How can a small helical protein grip a surface that mixes greasy side chains with exposed polar groups? That is the problem posed by this target, a VOC domain-containing protein. Its strands and loops offer aromatic and aliphatic patches alongside hydroxyls and backbone atoms that need hydrogen-bond partners.

The target sequence: MLSNARAFSGFAVDDIATAKSFYSDTLGLEVTEEDMGLLGLHLPRGPVVLIYPKPDHTPASFTILNFAVGDVEKAVDALTERGIRFLQYDGFDQDDKGIMRGNGPDIAWFTDPAGNVLSVLAES

The starting minibinder, 64 residues long: SETPWRAFLRLAKTPEGAREAFSVYASSMLSRIEANRGNKKKADVLASILVAAQFQHRRRLARL

This is the structural model for those sequences.
Amino acid sequence: MLSNARAFSGFAVDDIATAKSFYSDTLGLEVTEEDMGLLGLHLPRGPVVLIYPKPDHTPASFTILNFAVGDVEKAVDALTERGIRFLQYDGFDQDDKGIMRGNGPDIAWFTDPAGNVLSVLAES
Amino acid sequence: SETPWRAFLRLAKTPEGAREAFSVYASSMLSRIEANRGNKKKADVLASILVAAQFQHRRRLARL
């Protein structure tokens, strides 16, 4: 029975050193170097996320990691100042900053250097 | 814990809750439609909105 099992997630990047800089320096997250060249991404209220190298990584178009924040516009402004470009999707009503409002929580999307899609969204 | 249908009914009693419930159902339907049309990016964006709306809904339930 898996109901008592520990669980964790993982995802691929094409360059571990670049990913380390992004998640640690740009996003300000706790990142550890693990054995065998992996990264451990330590999130405040979740199990570790393991980031592993895959030189031929092809990112999906679906969002792999979501950050619930108290103020999406402030988070977007701070991340933009650090060099993140938020995605603009054809056919969706997003403001100049990439924030979609009025259809669910405020939300904005960006990618890591490997092309994996992430989001910031209003937690309440 | 409270069933999803009972939570939906409670949220639908306020204008904010009704908009949230509608957004979840609309995003799910539209995502499936776009996926069937081969519009993978659009389907994925709509699914992301659905997931965000469901997460916010669960946060409201946790406060009760």
């Amino acid at each position: 029975m898996l109901s008592n099992a520990r669980a964790f997630s993982g995802f691929a990047v094409d360059d571990i050193a670049t990913a380390k800089s992004f998640y640690s320096d740009t996003l300000g997250l706790e990142v550890t170097e693990e054995d065998m060249g992996l990264l451990g991404l330590h999130l405040p209220r979740g199990p570790v996320v393991l980031i592993y190298p895959k030189p031929d990584h092809t990112p999906a178009s679906f969002t792999i990691l979501n950050f619930a924040v108290g103020d999406v516009e402030k988070a977007v402004d701070a991340l933009t100042e650090r060099g993140i470009r938020f995605l603009q999707y054809d056919g969706f009503d997003q403001d100049d900053k990439g924030i979609m409002r009025g259809n669910g929580p405020d939300i904005a999307w960006f990618t890591d250097p490997a092309g994996n899609v992430l989001s910031v969204l209003a937690e309440s | 814990s409270e069933t999803p249908w009972r939570a939906f009914l409670r949220l639908a009693k306020t204008p904010e809750g009704a908009r949230e419930a509608f957004s979840v159902y609309a995003s799910s339907m539209l995502s499936r439609i776009e996926a069937n049309r081969g519009n993978k990016k659009k389907a994925d964006v709509l699914a992301s909105i659905l997931v965000a709306a469901q997460f916010q809904h669960r946060r409201r339930l946790a406060r009760l």

The binder lays its third helix across the site. Every structure and binding change described here is computed, not observed in an experiment. Each design makes one or two swaps in the current lead, the best binder so far, which at first is the starting sequence.

## Design 1: D44Y/S48M

Binder Asp44 hydrogen-bonds to target Ser61 and the Phe62 backbone, while binder Ser48 bonds to target Thr63 and Trp109. Is D44Y/S48M likely to hurt the interaction?

Yes, it is predicted to hurt badly, and no reliable bound arrangement emerges. Crowding or lost hydrogen bonds could be responsible, but neither swap can be blamed alone.

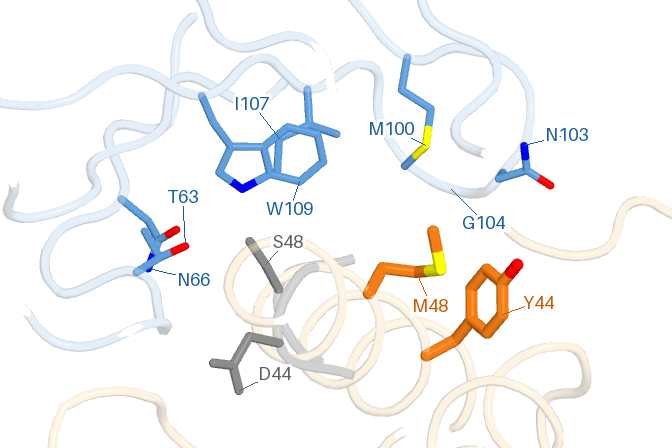
S48M and D44Y, with old side chains gray, new ones orange and target residues, including Thr63, Asn66 and Trp109, blue. Throughout, dashed lines are the polar contacts of just the one model drawn; the text follows the consensus of the predictions, so the two can differ.

## Design 2: S23Y/R59H

Binder Ser23 hydrogen-bonds to the backbone of target Gly104, and binder Arg59 forms a salt bridge with target Glu123. Does S23Y/R59H compromise binding?

No, predicted binding roughly matches that of the current lead, which stays. Tyr23 rests against target Asn103 and Gly104, and His59 against Glu123 and Ser124. The new packing may offset the lost polar bonds.

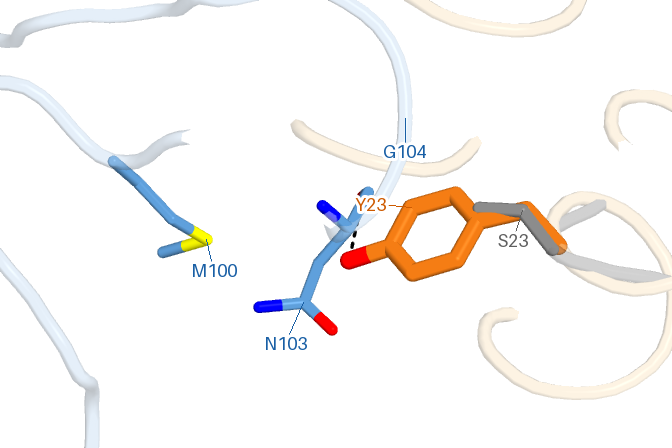
S23Y with target Met100, Asn103 and Gly104.

## Design 3: K40Q/D44E

Binder Lys40 only grazes target Ser61, in the loop to which binder Asp44 hydrogen-bonds. Would you expect K40Q/D44E to help the binder engage?

No, it is expected to hinder engagement, and the binder's placement becomes uncertain. Glutamate keeps the charge, but its extra carbon may misalign the hydrogen bonds. Losing the lysine could also contribute.

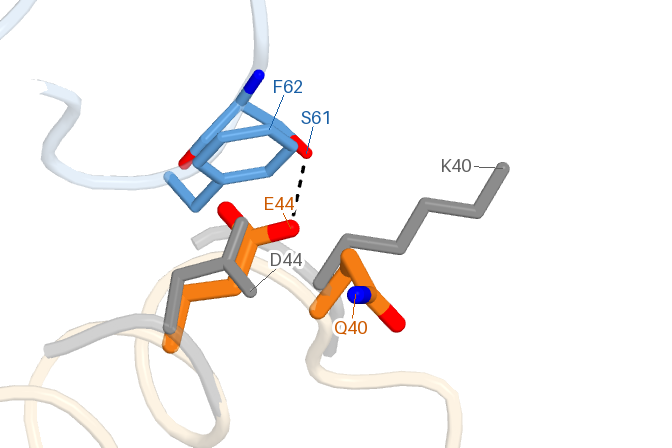
D44E and K40Q with target Ser61 and Phe62.

## Design 4: A53G

Binder Ala53 just brushes target Pro105. True or false: with A53G, the binder no longer binds as well as the current lead?

False; it is predicted to bind about as well, and the swap is not kept. Gly53 also skims the proline, suggesting that the methyl group contributes little in this setting.

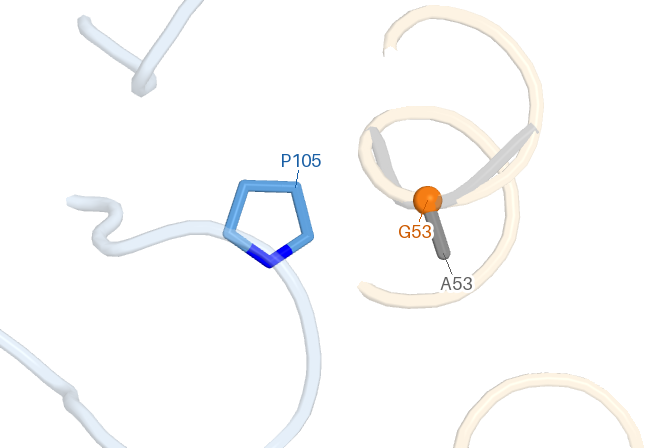
A53G with target Pro105.

## Design 5: I49H

Binder Ile49 nestles among target Phe92, Met100 and Trp109. If the current lead acquires I49H, which way does binding move?

Sharply downward, in the prediction, with no dependable binding mode. A flat, polar imidazole is probably a poor substitute for a branched hydrocarbon in this greasy patch.

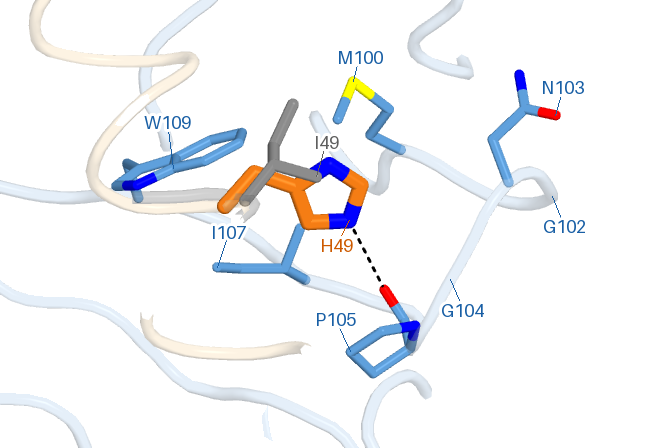
I49H with target residues including Met100, Ile107 and Trp109.

## Design 6: R59H/R63T

Binder Arg59 pairs with target Glu123, while binder Arg63 scarcely reaches target Ser124. Would you call R59H/R63T beneficial, detrimental or neutral?

Neutral, as modelled, so the current lead stands. His59 lies against the glutamate, and binder Thr63 makes no lasting contact. For a second time, the salt bridge looks dispensable.

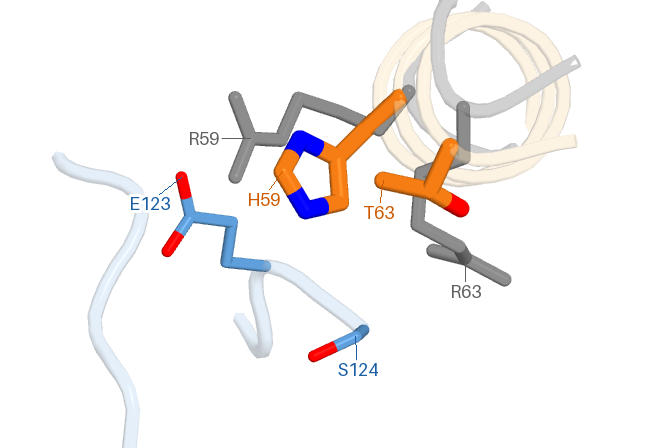
R59H and R63T with target Glu123 and Ser124.

## Design 7: V45L/A53V

Binder Val45 sits against target Tyr89, Phe92 and Trp109, and binder Ala53 lightly touches target Pro105. Is V45L/A53V likely to hurt the interaction?

No, the predicted interaction stays about the same, and neither swap is adopted. Leu45 keeps the aromatic partners, and Val53 presses on the proline. Binder Trp5 gains packing on target residues 103 to 105, while binder Ser23 and Gln56 lose hydrogen bonds to the target backbone. These changes may cancel out.

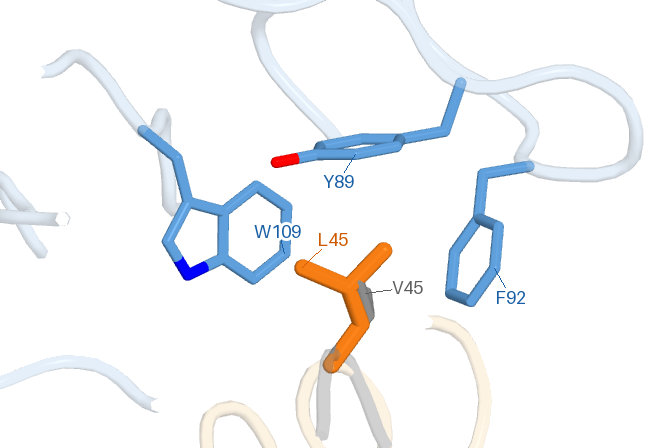
V45L with target Tyr89, Phe92 and Trp109.

## Design 8: A53M/F55S

Binder Ala53 lies at the edge of target Pro105, and binder Phe55 covers target Ala68. Does A53M/F55S compromise binding?

Yes, computed binding falls. Met53 reaches target Asn103, Gly104 and Pro105, but Ser55 only grazes Leu121, and binder Ser23 loses its hydrogen bond. Removing the aromatic ring is a plausible cause, though the methionine may share the blame.

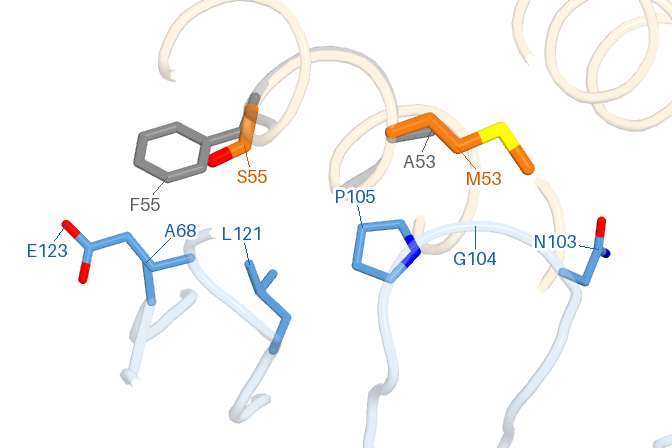
A53M and F55S with target residues including Ala68, Pro105 and Leu121.

## Design 9: L46Y/A52M

Binder Leu46 leans on target Phe92, and binder Ala52 tucks against target Pro105 and Leu121. Would you expect L46Y/A52M to help the binder engage?

No, it is predicted to hinder engagement severely, leaving no trustworthy picture of the complex. Both swaps add bulk, and either might prop the helix away from the surface.

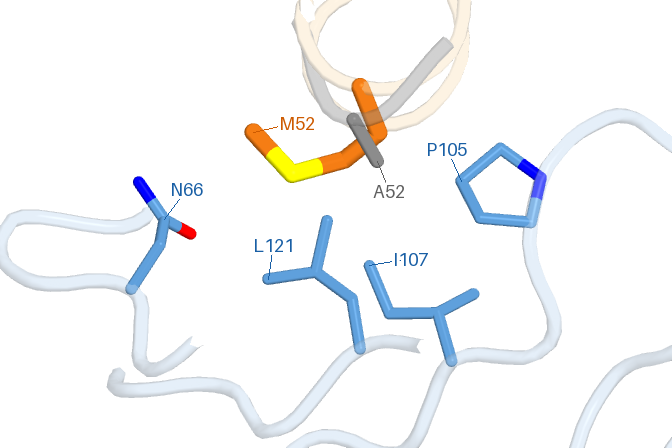
A52M with target Asn66, Pro105, Ile107 and Leu121.

## Design 10: D44L

Binder Asp44 both touches and hydrogen-bonds to target Ser61 and Phe62. True or false: with D44L, the binder no longer binds as well?

False; predicted binding is far better, and this design becomes the current lead. Leu44 simply rests on target Ser61. Elsewhere, binder Thr3 bonds to the backbone of target Gly102 and binder Trp5 meets Gly102 and Asn103, while the binder's hydrogen bonds from Ser23 to Gly104 and from Gln56 to Ser124 disappear. The local contact does not explain so large a gain; the binder may settle differently as a whole.

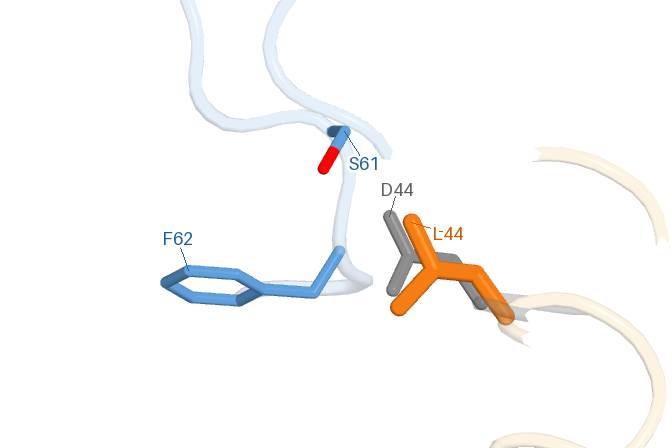
D44L with target Ser61 and Phe62.

## Design 11: A53G

In the current lead, which carries Leu44, binder Ala53 sits squarely against target Pro105. If it now acquires A53G, which way does binding move?

Steeply downward, as computed, with no convincing bound position. The methyl group may matter more now that it meets the proline, and glycine can also loosen a helix. A swap tolerated in one background can be costly in another.

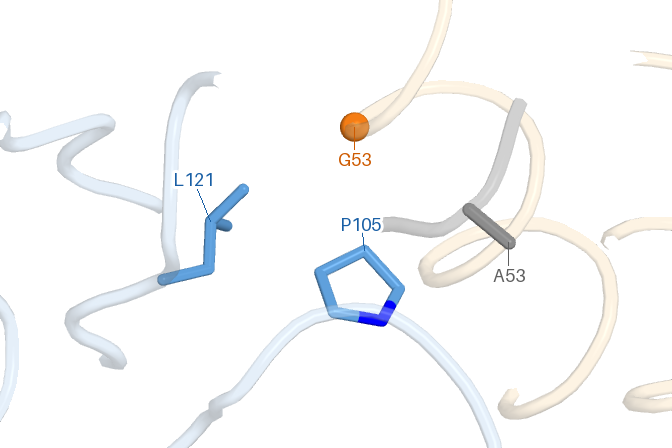
A53G laid onto the earlier design's pose, with target Pro105 and Leu121.

## Design 12: K41E

Binder Lys41, on the third helix, has no consistent contact with the target. Is K41E beneficial, detrimental or neutral?

Strongly detrimental in the prediction, and the binder cannot be placed reliably. Reversing a charge could upset the electrostatic balance, but the contacts offer no explanation.

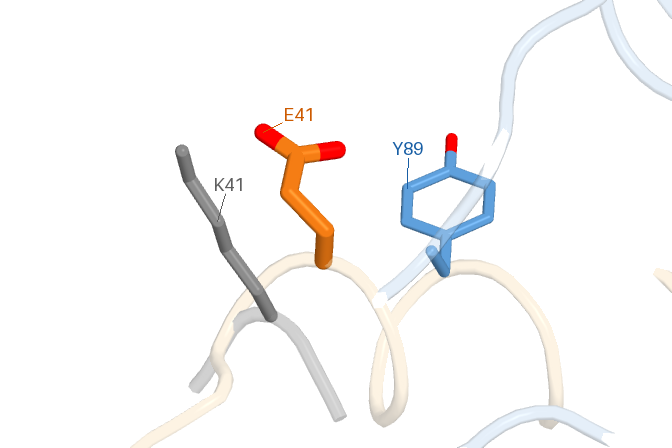
K41E with target Tyr89.

## Design 13: V45Y/Q56T

Binder Val45 meets the target's aromatic cluster. Binder Gln56 lies along target Pro105, Glu123 and Ser124 and bonds to the Ala122 backbone. Is V45Y/Q56T likely to hurt the interaction?

Yes, the expected damage is large, and the bound geometry is uncertain. Tyrosine may overfill a space that accepts valine or leucine, and threonine may be too short for glutamine's hydrogen bond. The two effects cannot be separated.

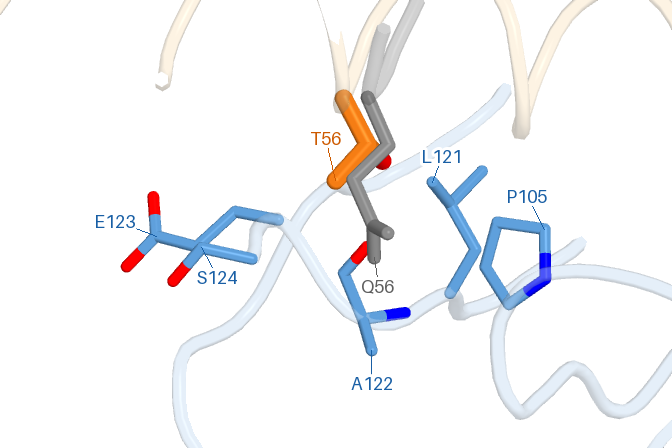
Q56T laid onto the earlier design's pose, with target residues including Pro105, Ala122 and Glu123.

## Design 14: A53S

The methyl group of binder Ala53 rests on target Pro105. Does A53S compromise binding?

Yes, predicted binding drops greatly, with no well-defined complex. Serine is more polar than alanine and less inclined to form a helix. As with glycine, the result suggests that the current lead relies on a nonpolar, helix-friendly residue here.

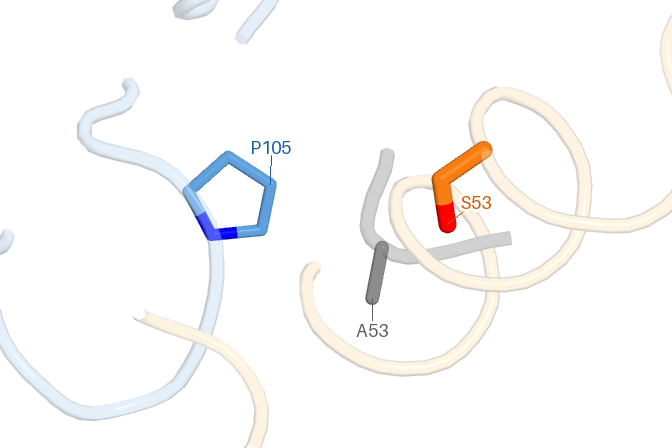
A53S laid onto the earlier design's pose, with target Pro105.

## Design 15: M29E

Binder Met29, on the second helix, makes only glancing contact with target Asn103. Would you expect M29E to help the binder engage?

No, modelled engagement is much worse, and no credible docking remains. So faint a contact hardly explains this. Perhaps methionine supports the binder's own fold, or a charge here is costly to shield from water.

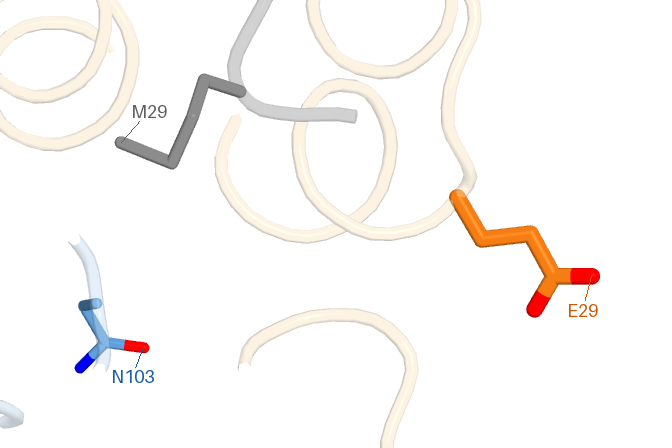
M29E laid onto the earlier design's pose, with target Asn103.

## Design 16: R6E/K41E

Neither Arg6, on the binder's first helix, nor binder Lys41 touches the target steadily. True or false: with R6E/K41E, the binder no longer binds as well?

False; it is predicted to bind better, and both swaps join Leu44 in the current lead. Glu41 lies against target Tyr89, while Glu6 has no steady partner on the target. Binder Thr3 and Trp5 lose their contacts with target Gly102, and binder Arg59 its bond to the Glu123 backbone. Since K41E alone fares badly, R6E makes the difference in this pairing, for reasons the contacts do not reveal.

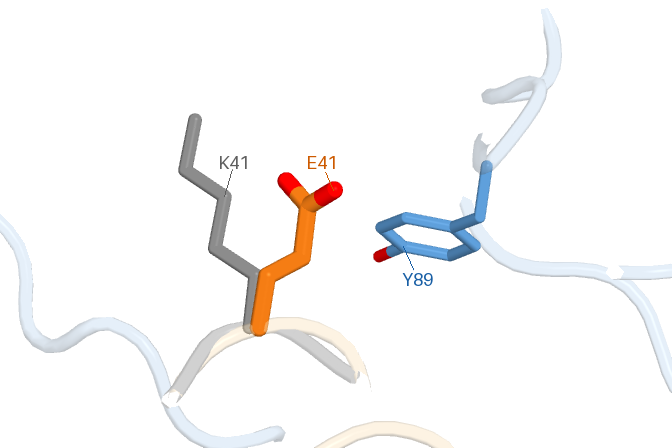
K41E with target Tyr89.

## Design 17: Y25F/L44D

Binder Tyr25, on the second helix, touches target Asn103 and hydrogen-bonds to its backbone, while binder Leu44 rests on target Ser61. If the current lead acquires Y25F/L44D, which way does binding move?

Upward, in the prediction, making this the current lead. Phe25 meets target Gly104, and Asp44 recovers its hydrogen bonds to Ser61 and Phe62. Binder Thr3 and Arg59 regain their bonds to the target backbone, and binder Ile49 picks up target Phe92. Shedding the hydroxyl may let the ring settle better, or aspartate may suit the altered background; neither swap is tested alone here.

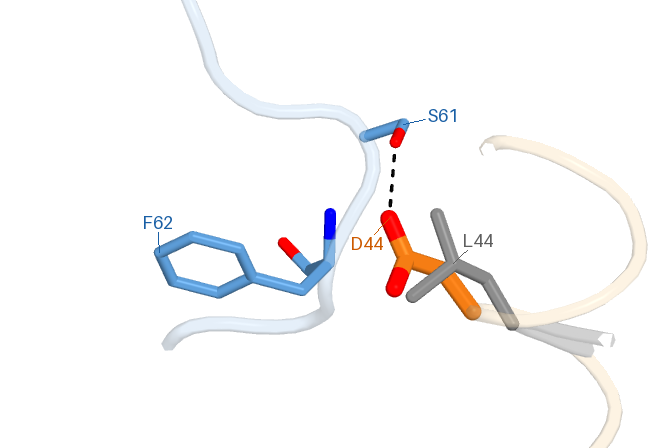
L44D with target Ser61 and Phe62.

## Design 18: D44T/Q56F

Binder Asp44 hydrogen-bonds to target Ser61 and Phe62, and binder Gln56 to the backbone of target Ala122. Is D44T/Q56F beneficial, detrimental or neutral?

Detrimental, as computed. Thr44 and Phe56 keep the same packing partners but make none of those hydrogen bonds, and binder Ser48 loses its bond to target Thr63. In this design, packing apparently fails to make up for the polar losses.

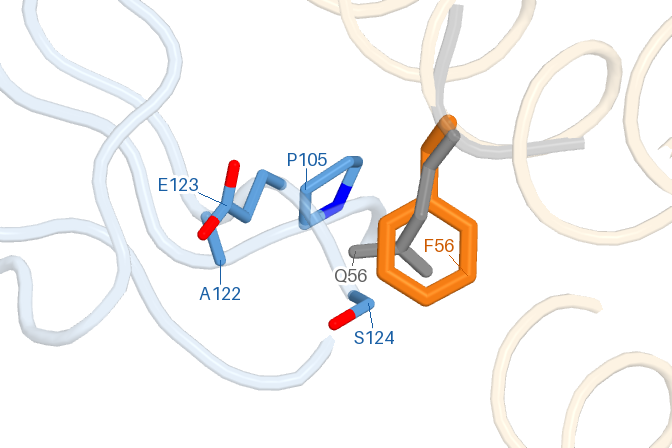
Q56F with target Pro105, Ala122, Glu123 and Ser124.

## Design 19: L46V

Binder Leu46 lies against the ring of target Phe92. Is L46V likely to hurt the interaction?

No, the predicted interaction stays about the same, so the current lead keeps its leucine. Val46 still reaches the ring, and binder Phe25 adds contact with target Asn103. A smaller aliphatic group seems sufficient.

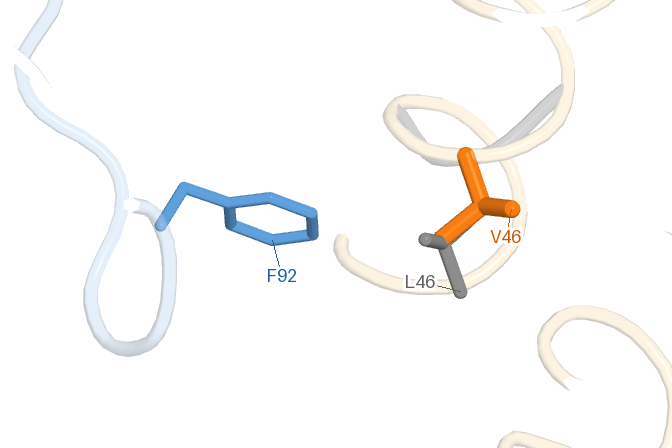
L46V with target Phe92.

## What the predictions favor

The best overall is design 17, predicted to bind far better than the start. It carries R6E/Y25F/K41E, with position 44 returned to aspartate.

Its sequence: SETPWEAFLRLAKTPEGAREAFSVFASSMLSRIEANRGNKEKADVLASILVAAQFQHRRRLARL

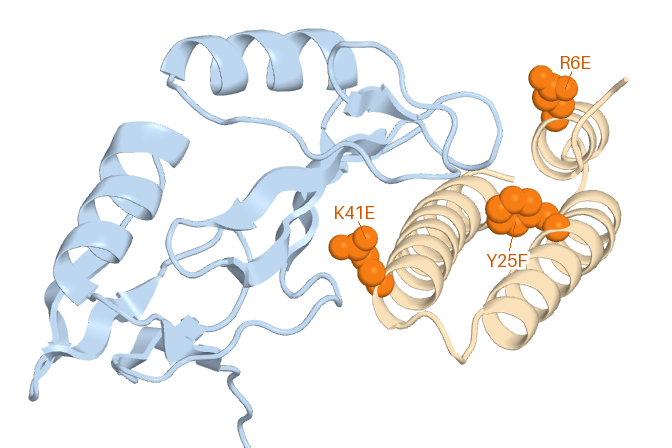
The final complex, with the target pale blue, the binder pale orange and side chains that differ from the start as orange spheres.

The predictions favor a helix that presents aliphatic side chains at binder positions 45, 46 and 49 to the target patch of Tyr89, Phe92, Met100 and Trp109. Further along, the binder's small Ala52 and Ala53 fit against target Pro105, and its Phe55 covers target Ala68. From the other helices, binder Trp5 and Phe25 supply aromatic rings for the target loop around Gly104.

Polar side chains complete the interface: binder Ser48 bonds to target Thr63 and Trp109, and binder Gln56 to the target backbone at Ala122. Binder position 44 takes aspartate or leucine, depending on the background. The salt bridge from binder Arg59 appears optional, and binder Glu41 is favored only alongside Glu6.

The predictions argue against histidine at binder position 49, glutamate at 29, and glycine or serine at 53 once that position rests on the proline. Less certainly, because the evidence comes from paired swaps, they discourage much bulkier residues at 45, 46, 48 and 52, and giving up Phe55 or Gln56.